Reading a nanobody interface, substitution by substitution

The starting design is a 122-residue nanobody (VHH), modelled against the strands of a carboxypeptidase-like regulatory domain-containing protein from Paraburkholderia. All structures and outcomes here come from computer predictions of the interface, not from measurements.

Target sequence: MNKYPLVLEFVGRTDAGNDYLADVPVTISDSHGKDLLSTKSDGPFMLVSLPHGRYVVTATYNGNTRHREVNITGTMHAHEIFAWPM

Starting nanobody: QVQLQESGGGLVQAGGSLRLSCAVSGSISSIAETGWYRQAPGKQREFVASILRRGITVYRDSVKGRFTISRDNAKNTVYLQMNSLKPEDTAVYYCNAEARASPGSPDYYDYWGQGTQVTVSS

The two are predicted to dock like this:
Amino acid sequence: MNKYPLVLEFVGRTDAGNDYLADVPVTISDSHGKDLLSTKSDGPFMLVSLPHGRYVVTATYNGNTRHREVNITGTMHAHEIFAWPM
Amino acid sequence: QVQLQESGGGLVQAGGSLRLSCAVSGSISSIAETGWYRQAPGKQREFVASILRRGITVYRDSVKGRFTISRDNAKNTVYLQMNSLKPEDTAVYYCNAEARASPGSPDYYDYWGQGTQVTVSS
């Protein structure tokens, strides 16, 4: 149950393709808006363990904030890609 | 693919209210998030509020309790009700939508309106 990973991936879109990003500020909130985690990514991938439930993941790069609603279940890994133009 | 047109900006005294509108057209079913950013002179553009496809709303902390984002699906319009306005809310407000490039695509693109000026005098 607590072992189901959420994988967050952070990339910048360029004309030549995607560049991996690091040090991206990330907040994860529950369905009631309570902040559960606030940190910066170490690299382009961030592994998060969360109980079953719905969450909003917030990531910001160069002043552009993106949100993803995620639903954590016991049957699948969730993989969310955040992409920004560079 | 997605076009956004803001309206509702203007000049208002501190403590007053304004309601911004963002009319959305084009590939509306591909939109995951519609919201508002603002930019004051000499500052970076900053997130204000958004509404996600499923109706979850998200706010910048400094506007919580004063601003309310809502959506009218019949009119394809997103609103930002701004109450208890302060001089520090003065900025150009931009509507933004994050939408899939095509159905089923993993790729998302940003679409921006032209902006509407909000000026709050003391």

Numbering runs sequentially along each chain, without an antibody scheme. The binder surrounds target His67 with Glu33 from CDR1, Phe47 from the framework, and Leu52 and Val58 from CDR2. Framework Tyr37 hydrogen-bonds to target Asn64 and Thr65. In CDR3, Glu98, Asp107 and Asp110 form salt bridges with a patch of target arginines: Arg13, Arg66 and Arg68. Each candidate is compared with the parent sequence, the best design so far.

Q: Binder Arg54, in CDR2, lies near the like charge of the target's own Arg54. How would R54G change the predicted interaction?

A: It likely wouldn't change it, and the parent sequence stays. The glycine backbone hydrogen-bonds to target Glu69. Removing the charge should ease repulsion, but losing the side chain may offset that benefit.

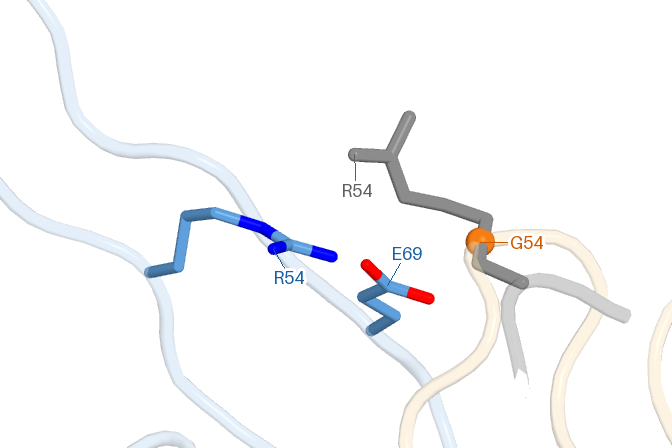
R54G beside target Arg54 and Glu69, with the old side chain gray, the new one orange and target residues blue. The close-ups each come from a single predicted structure, whose polar contacts are dashed; the discussion ignores those that don't recur across predictions.

Q: Binder Leu52 rests against target His67, and binder Asp107 forms a salt bridge with target Arg13. True or false: L52V with D107N strengthens predicted binding.

A: False; it is predicted to weaken. No reliable pose emerges. Valine has less reach and asparagine lacks the charge, so either could be responsible.

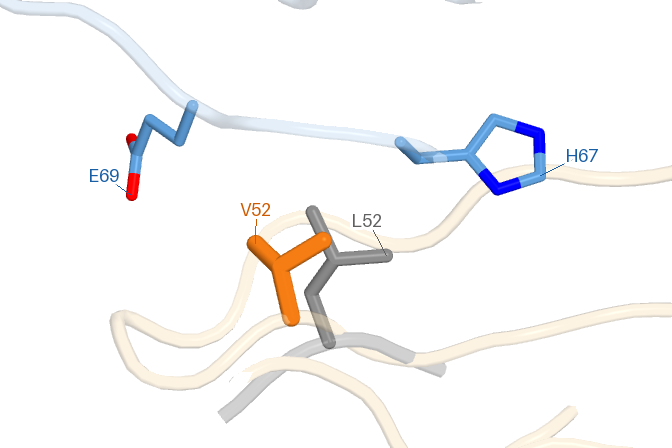
L52V with target His67 and Glu69.

Q: R54L replaces the binder arginine near target Arg54 with a hydrophobic residue. Is this candidate expected to keep, gain or lose binding?

A: It is likely to keep it, and the parent sequence is unchanged. Leucine touches target Glu69 and hydrogen-bonds to it through the backbone, while binder Leu52 reaches target Val56. As with glycine, removing the positive charge is apparently not enough.

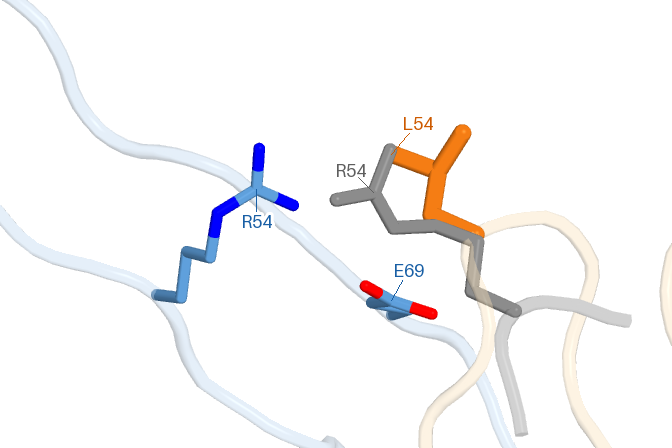
R54L with target Arg54 and Glu69.

Q: Binder Glu33 lies against target His67, hydrogen-bonding to its ring and backbone, while binder Arg54 faces a like charge. How would E33D with R54I change the predicted interaction?

A: It would weaken it. The model cannot place this candidate confidently. Aspartate may be too short to bridge ring and backbone, though the branched isoleucine could also contribute.

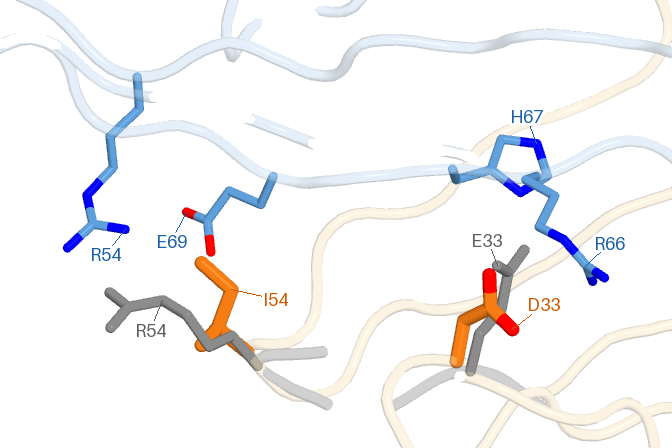
R54I and E33D with target Arg54, Arg66, His67 and Glu69.

Q: E33N alters the same partner of target His67, and I56M replaces a CDR2 residue touching target Val56 and Glu69. True or false: together they strengthen predicted binding.

A: False; it is essentially unchanged, so neither is kept. Asparagine retains only the bond to the His67 backbone, and binder Tyr37 loses its bond to target Asn64. Methionine extends its packing to target Ser31 and Arg54, so gains and losses may cancel.

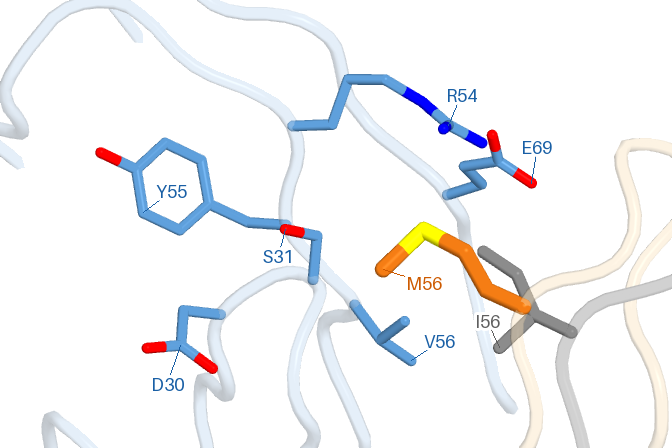
I56M with target Ser31, Arg54, Val56 and Glu69 among the residues drawn.

Q: Binder Ala99, in CDR3, makes no consistent contact with the target. Should A99V be expected to keep, gain or lose binding?

A: It is likely to gain, and A99V enters the parent sequence. Valine makes no consistent contact either, so the contacts offer no explanation. It might steady the base of CDR3.

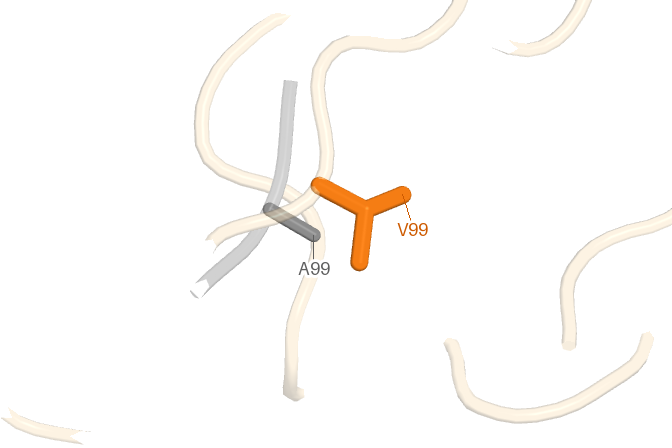
A99V, with no target residue near enough to draw.

Q: Binder Leu52 touches target His67. Binder Arg54, still near target Arg54, now also forms a salt bridge with target Glu69. How would L52V with R54Y change the predicted interaction?

A: It would weaken it greatly, leaving no dependable pose. Both candidates carrying L52V have scored below their parents, which casts suspicion on the shorter side chain, but neither isolates it.

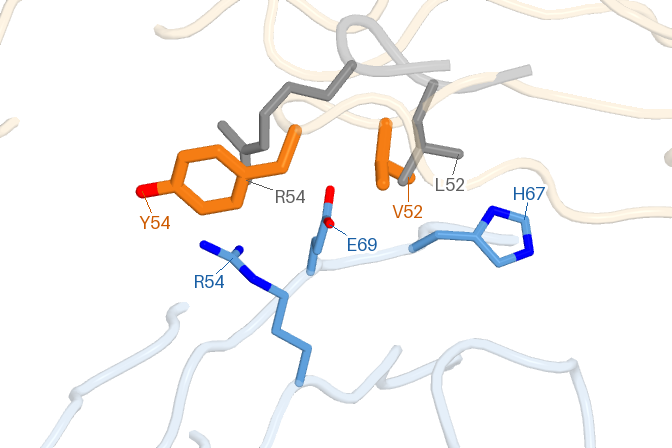
R54Y and L52V with target Arg54, His67 and Glu69.

Q: Binder Val58 touches target His67, while binder Asp110 hydrogen-bonds to target Asn64 and pairs with Arg66. True or false: V58Q with D110R strengthens predicted binding.

A: False; modelled binding gets weaker, and the pose is uncertain. Putting a positive charge opposite target Arg66 is a plausible cause, although the glutamine's effect cannot be separated.

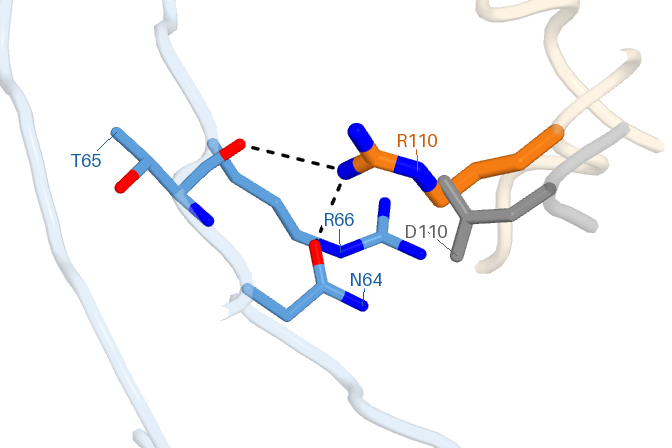
D110R with target Asn64, Thr65 and Arg66.

Q: Binder Asp107 lies against target Arg13. Binder Tyr108 bonds to that arginine through its backbone and touches target Arg68. Is D107H with Y108F expected to keep, gain or lose binding?

A: It is likely to lose binding. Phenylalanine preserves the tyrosine's contacts, but histidine meets target Ile81 instead of Arg13, and binder Asp110 loses its bond to target Asn64. Giving up an acid beside the arginine may be the cost, though the missing hydroxyl could matter too.

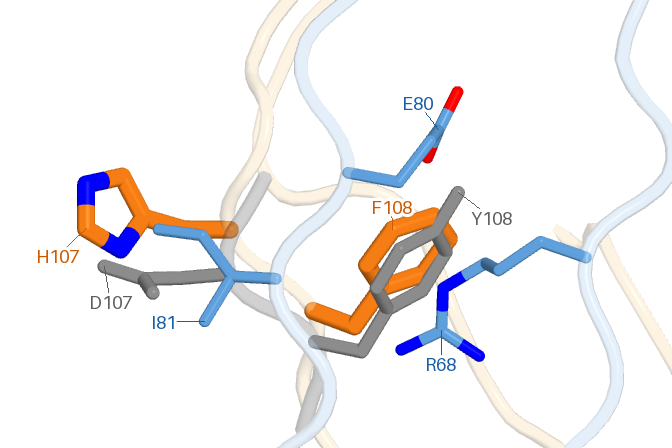
Y108F and D107H with target Arg68, Glu80 and Ile81, the old binder overlaid on the new pose.

Q: Binder Arg54 sits between repulsion from target Arg54 and attraction to Glu69, and binder Val58 touches target His67. How would R54T with V58M change the predicted interaction?

A: It would strengthen it greatly, and both join the parent sequence. Threonine nestles against target Glu69, hydrogen-bonding through both backbone and hydroxyl. Methionine stays on His67, and binder Phe47 gains a backbone bond with target Gly63. The hydroxyl offers something glycine and leucine could not, which may explain the gain, but methionine may share the credit.

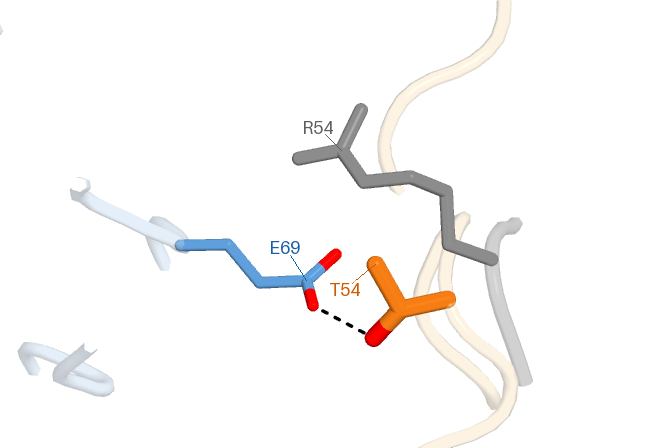
R54T with target Glu69.

Q: Binder Leu52 now touches target Val56, His67 and Glu69, while binder Ile56 only grazes target Val56 and Glu69. True or false: L52I with I56T strengthens predicted binding.

A: False; it is predicted to become much weaker. Isoleucine loses target Val56, and threonine merely brushes His67. Binder Glu33 loses its bond to the His67 backbone, and binder Tyr37 its bonds to target Asn64 and Thr65. Branching nearer the backbone may shift how the whole binder sits.

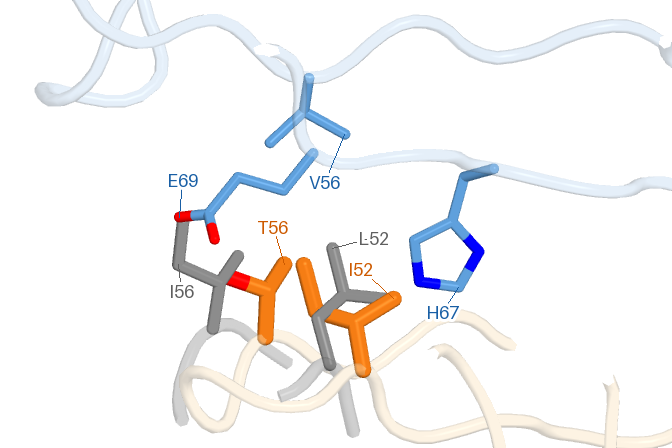
L52I and I56T with target Val56, His67 and Glu69.

Q: Binder Ser30, in CDR1, has no lasting target contact, and binder Met58 leans on target His67. Is S30R with M58D expected to keep, gain or lose binding?

A: It is likely to gain, and both are carried forward. Aspartate keeps the contact with His67 and adds a hydrogen bond. Binder Phe47 leaves His67 and trades its backbone bond with target Gly63 for one to Asn64. An acid suits a histidine that can donate a hydrogen bond, making it the more visible explanation, but the arginine, though still without steady contact, may help indirectly.

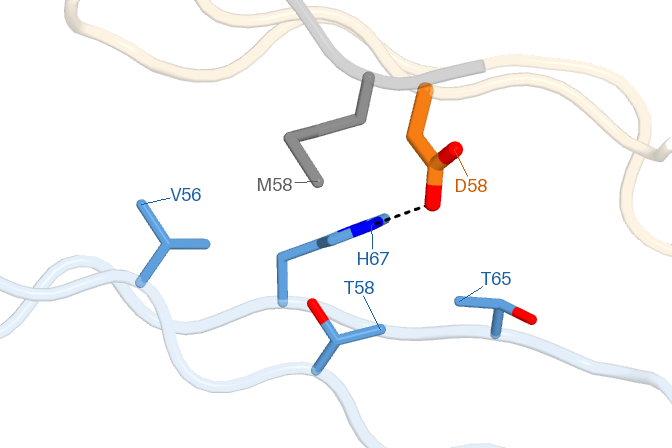
M58D with target Val56, Thr58, Thr65 and His67.

Q: Binder Ser50, in CDR2, only just reaches target His67. How would S50I change the predicted interaction?

A: It would weaken it greatly. Isoleucine does press against His67, but binder Glu33 loses its hydrogen bonds to that residue, and binder Tyr37 comes away from target Asn64. The added bulk seems to crowd out more useful contacts.

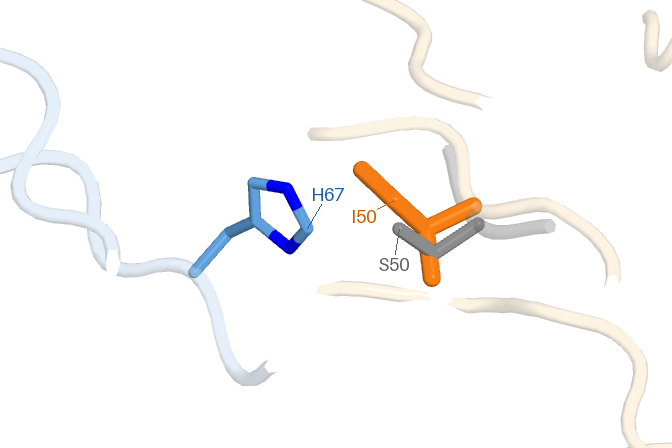
S50I with target His67.

Q: Binder Leu52 lies against target His67 and Glu69. True or false: L52Y strengthens predicted binding.

A: False; computed binding falls sharply. Tyrosine adds contact with target Arg68 and a hydrogen bond to the Glu69 backbone. However, binder Phe47 loses its hold on target Asn64 and Thr65, and binder Tyr37 shifts toward target Pro85. The ring probably fits only by displacing the framework.

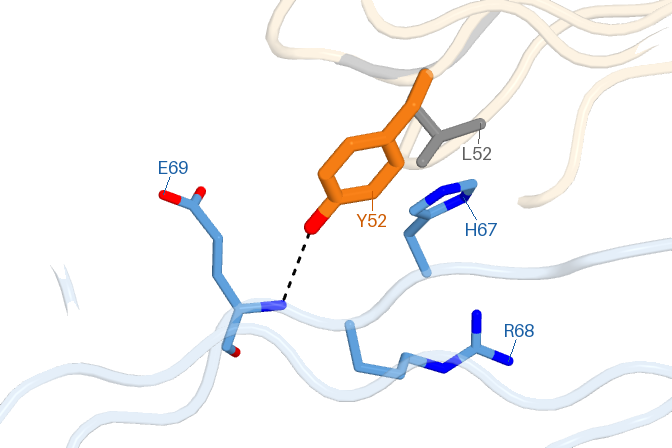
L52Y with target His67, Arg68 and Glu69, the old binder overlaid on the new pose.

Q: Binder Glu33 grips the ring and backbone of target His67. Binder Tyr108 hydrogen-bonds to target Arg13 and Glu80 and packs against Arg68 and Glu80. Is E33N with Y108W expected to keep, gain or lose binding?

A: It is likely to lose binding. Asparagine again holds only the His67 backbone. Tryptophan keeps the hydrogen bonds but loses packing on Glu80, and binder Glu98 stops packing on target Arg66. E33N appeared earlier in a neutral pair, so it cannot simply take the blame.

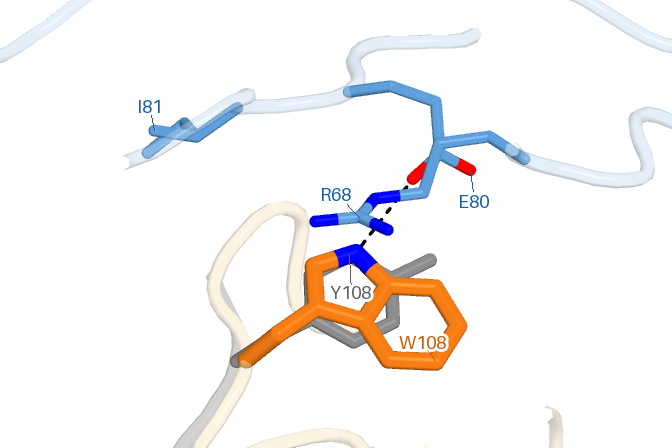
Y108W with target Arg68, Glu80 and Ile81.

Q: How would E33I alone, replacing the binder glutamate that bonds to target His67, change the predicted interaction?

A: It would weaken it. Isoleucine only skims target His67 and Arg68, and binder Tyr108 loses its backbone bond to target Arg13. A hydrocarbon side chain cannot replace the glutamate's hydrogen bonds, which probably help position the binder.

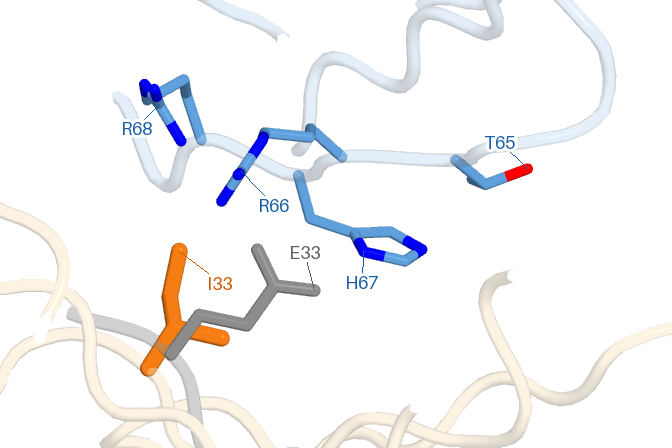
E33I with target Thr65, Arg66, His67 and Arg68.

Q: Binder Leu52 touches target His67 and Glu69, and binder Asn96, at the base of CDR3, grazes target Arg66. True or false: L52Y with N96Q strengthens predicted binding.

A: False; it is again predicted to be much weaker. Glutamine still hardly touches Arg66. Tyrosine bonds to the Glu69 backbone, while binder Phe47 loses target Asn64 and Thr65 as before. This resembles L52Y alone, suggesting that the ring is responsible.

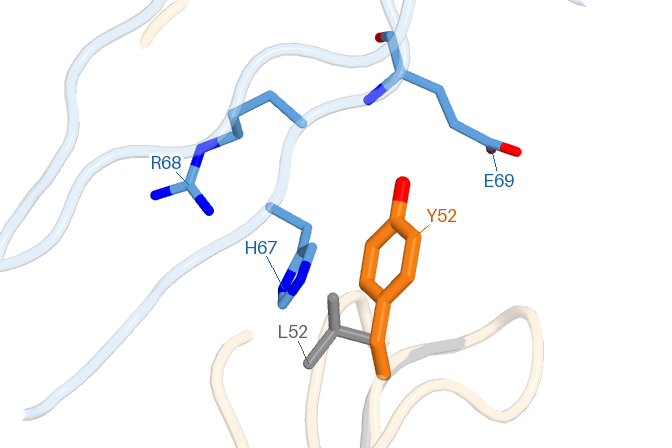
L52Y with target His67, Arg68 and Glu69, the old binder superimposed on the new pose.

The best design overall carries S30R, R54T, V58D (by way of methionine) and A99V. Its predicted binding is far better than the starting design's, and its interface is modelled with confidence.

Final nanobody: QVQLQESGGGLVQAGGSLRLSCAVSGSISRIAETGWYRQAPGKQREFVASILRTGITDYRDSVKGRFTISRDNAKNTVYLQMNSLKPEDTAVYYCNAEVRASPGSPDYYDYWGQGTQVTVSS

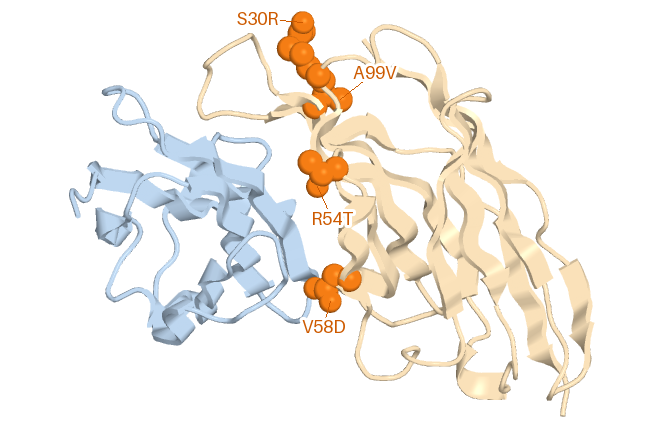
The whole final complex, with the target pale blue, the binder pale orange and side chains that differ from the start as orange spheres.

The predictions favor a binder that meets target His67 with hydrogen-bonding acids, Glu33 and Asp58, alongside Leu52 and a small Ser50. They favor a compact hydroxyl residue, Thr54, against target Glu69, although Thr54 and Asp58 each arrived with another substitution. In CDR3, the favored design keeps Glu98, Asp107 and Asp110 opposite target Arg13, Arg66 and Arg68, with Arg100 and Tyr108 meeting target Glu80. Valine is preferred to alanine at binder position 99, for reasons the contacts leave open.

The predictions disfavor bulk at binder position 50, a hydrophobic residue at 33, tyrosine at 52 and, less certainly, valine or isoleucine at 52 or the loss of CDR3 acids. New contacts appear to be a poor trade when they pull Glu33 off target His67 or the framework off target Asn64 and Thr65.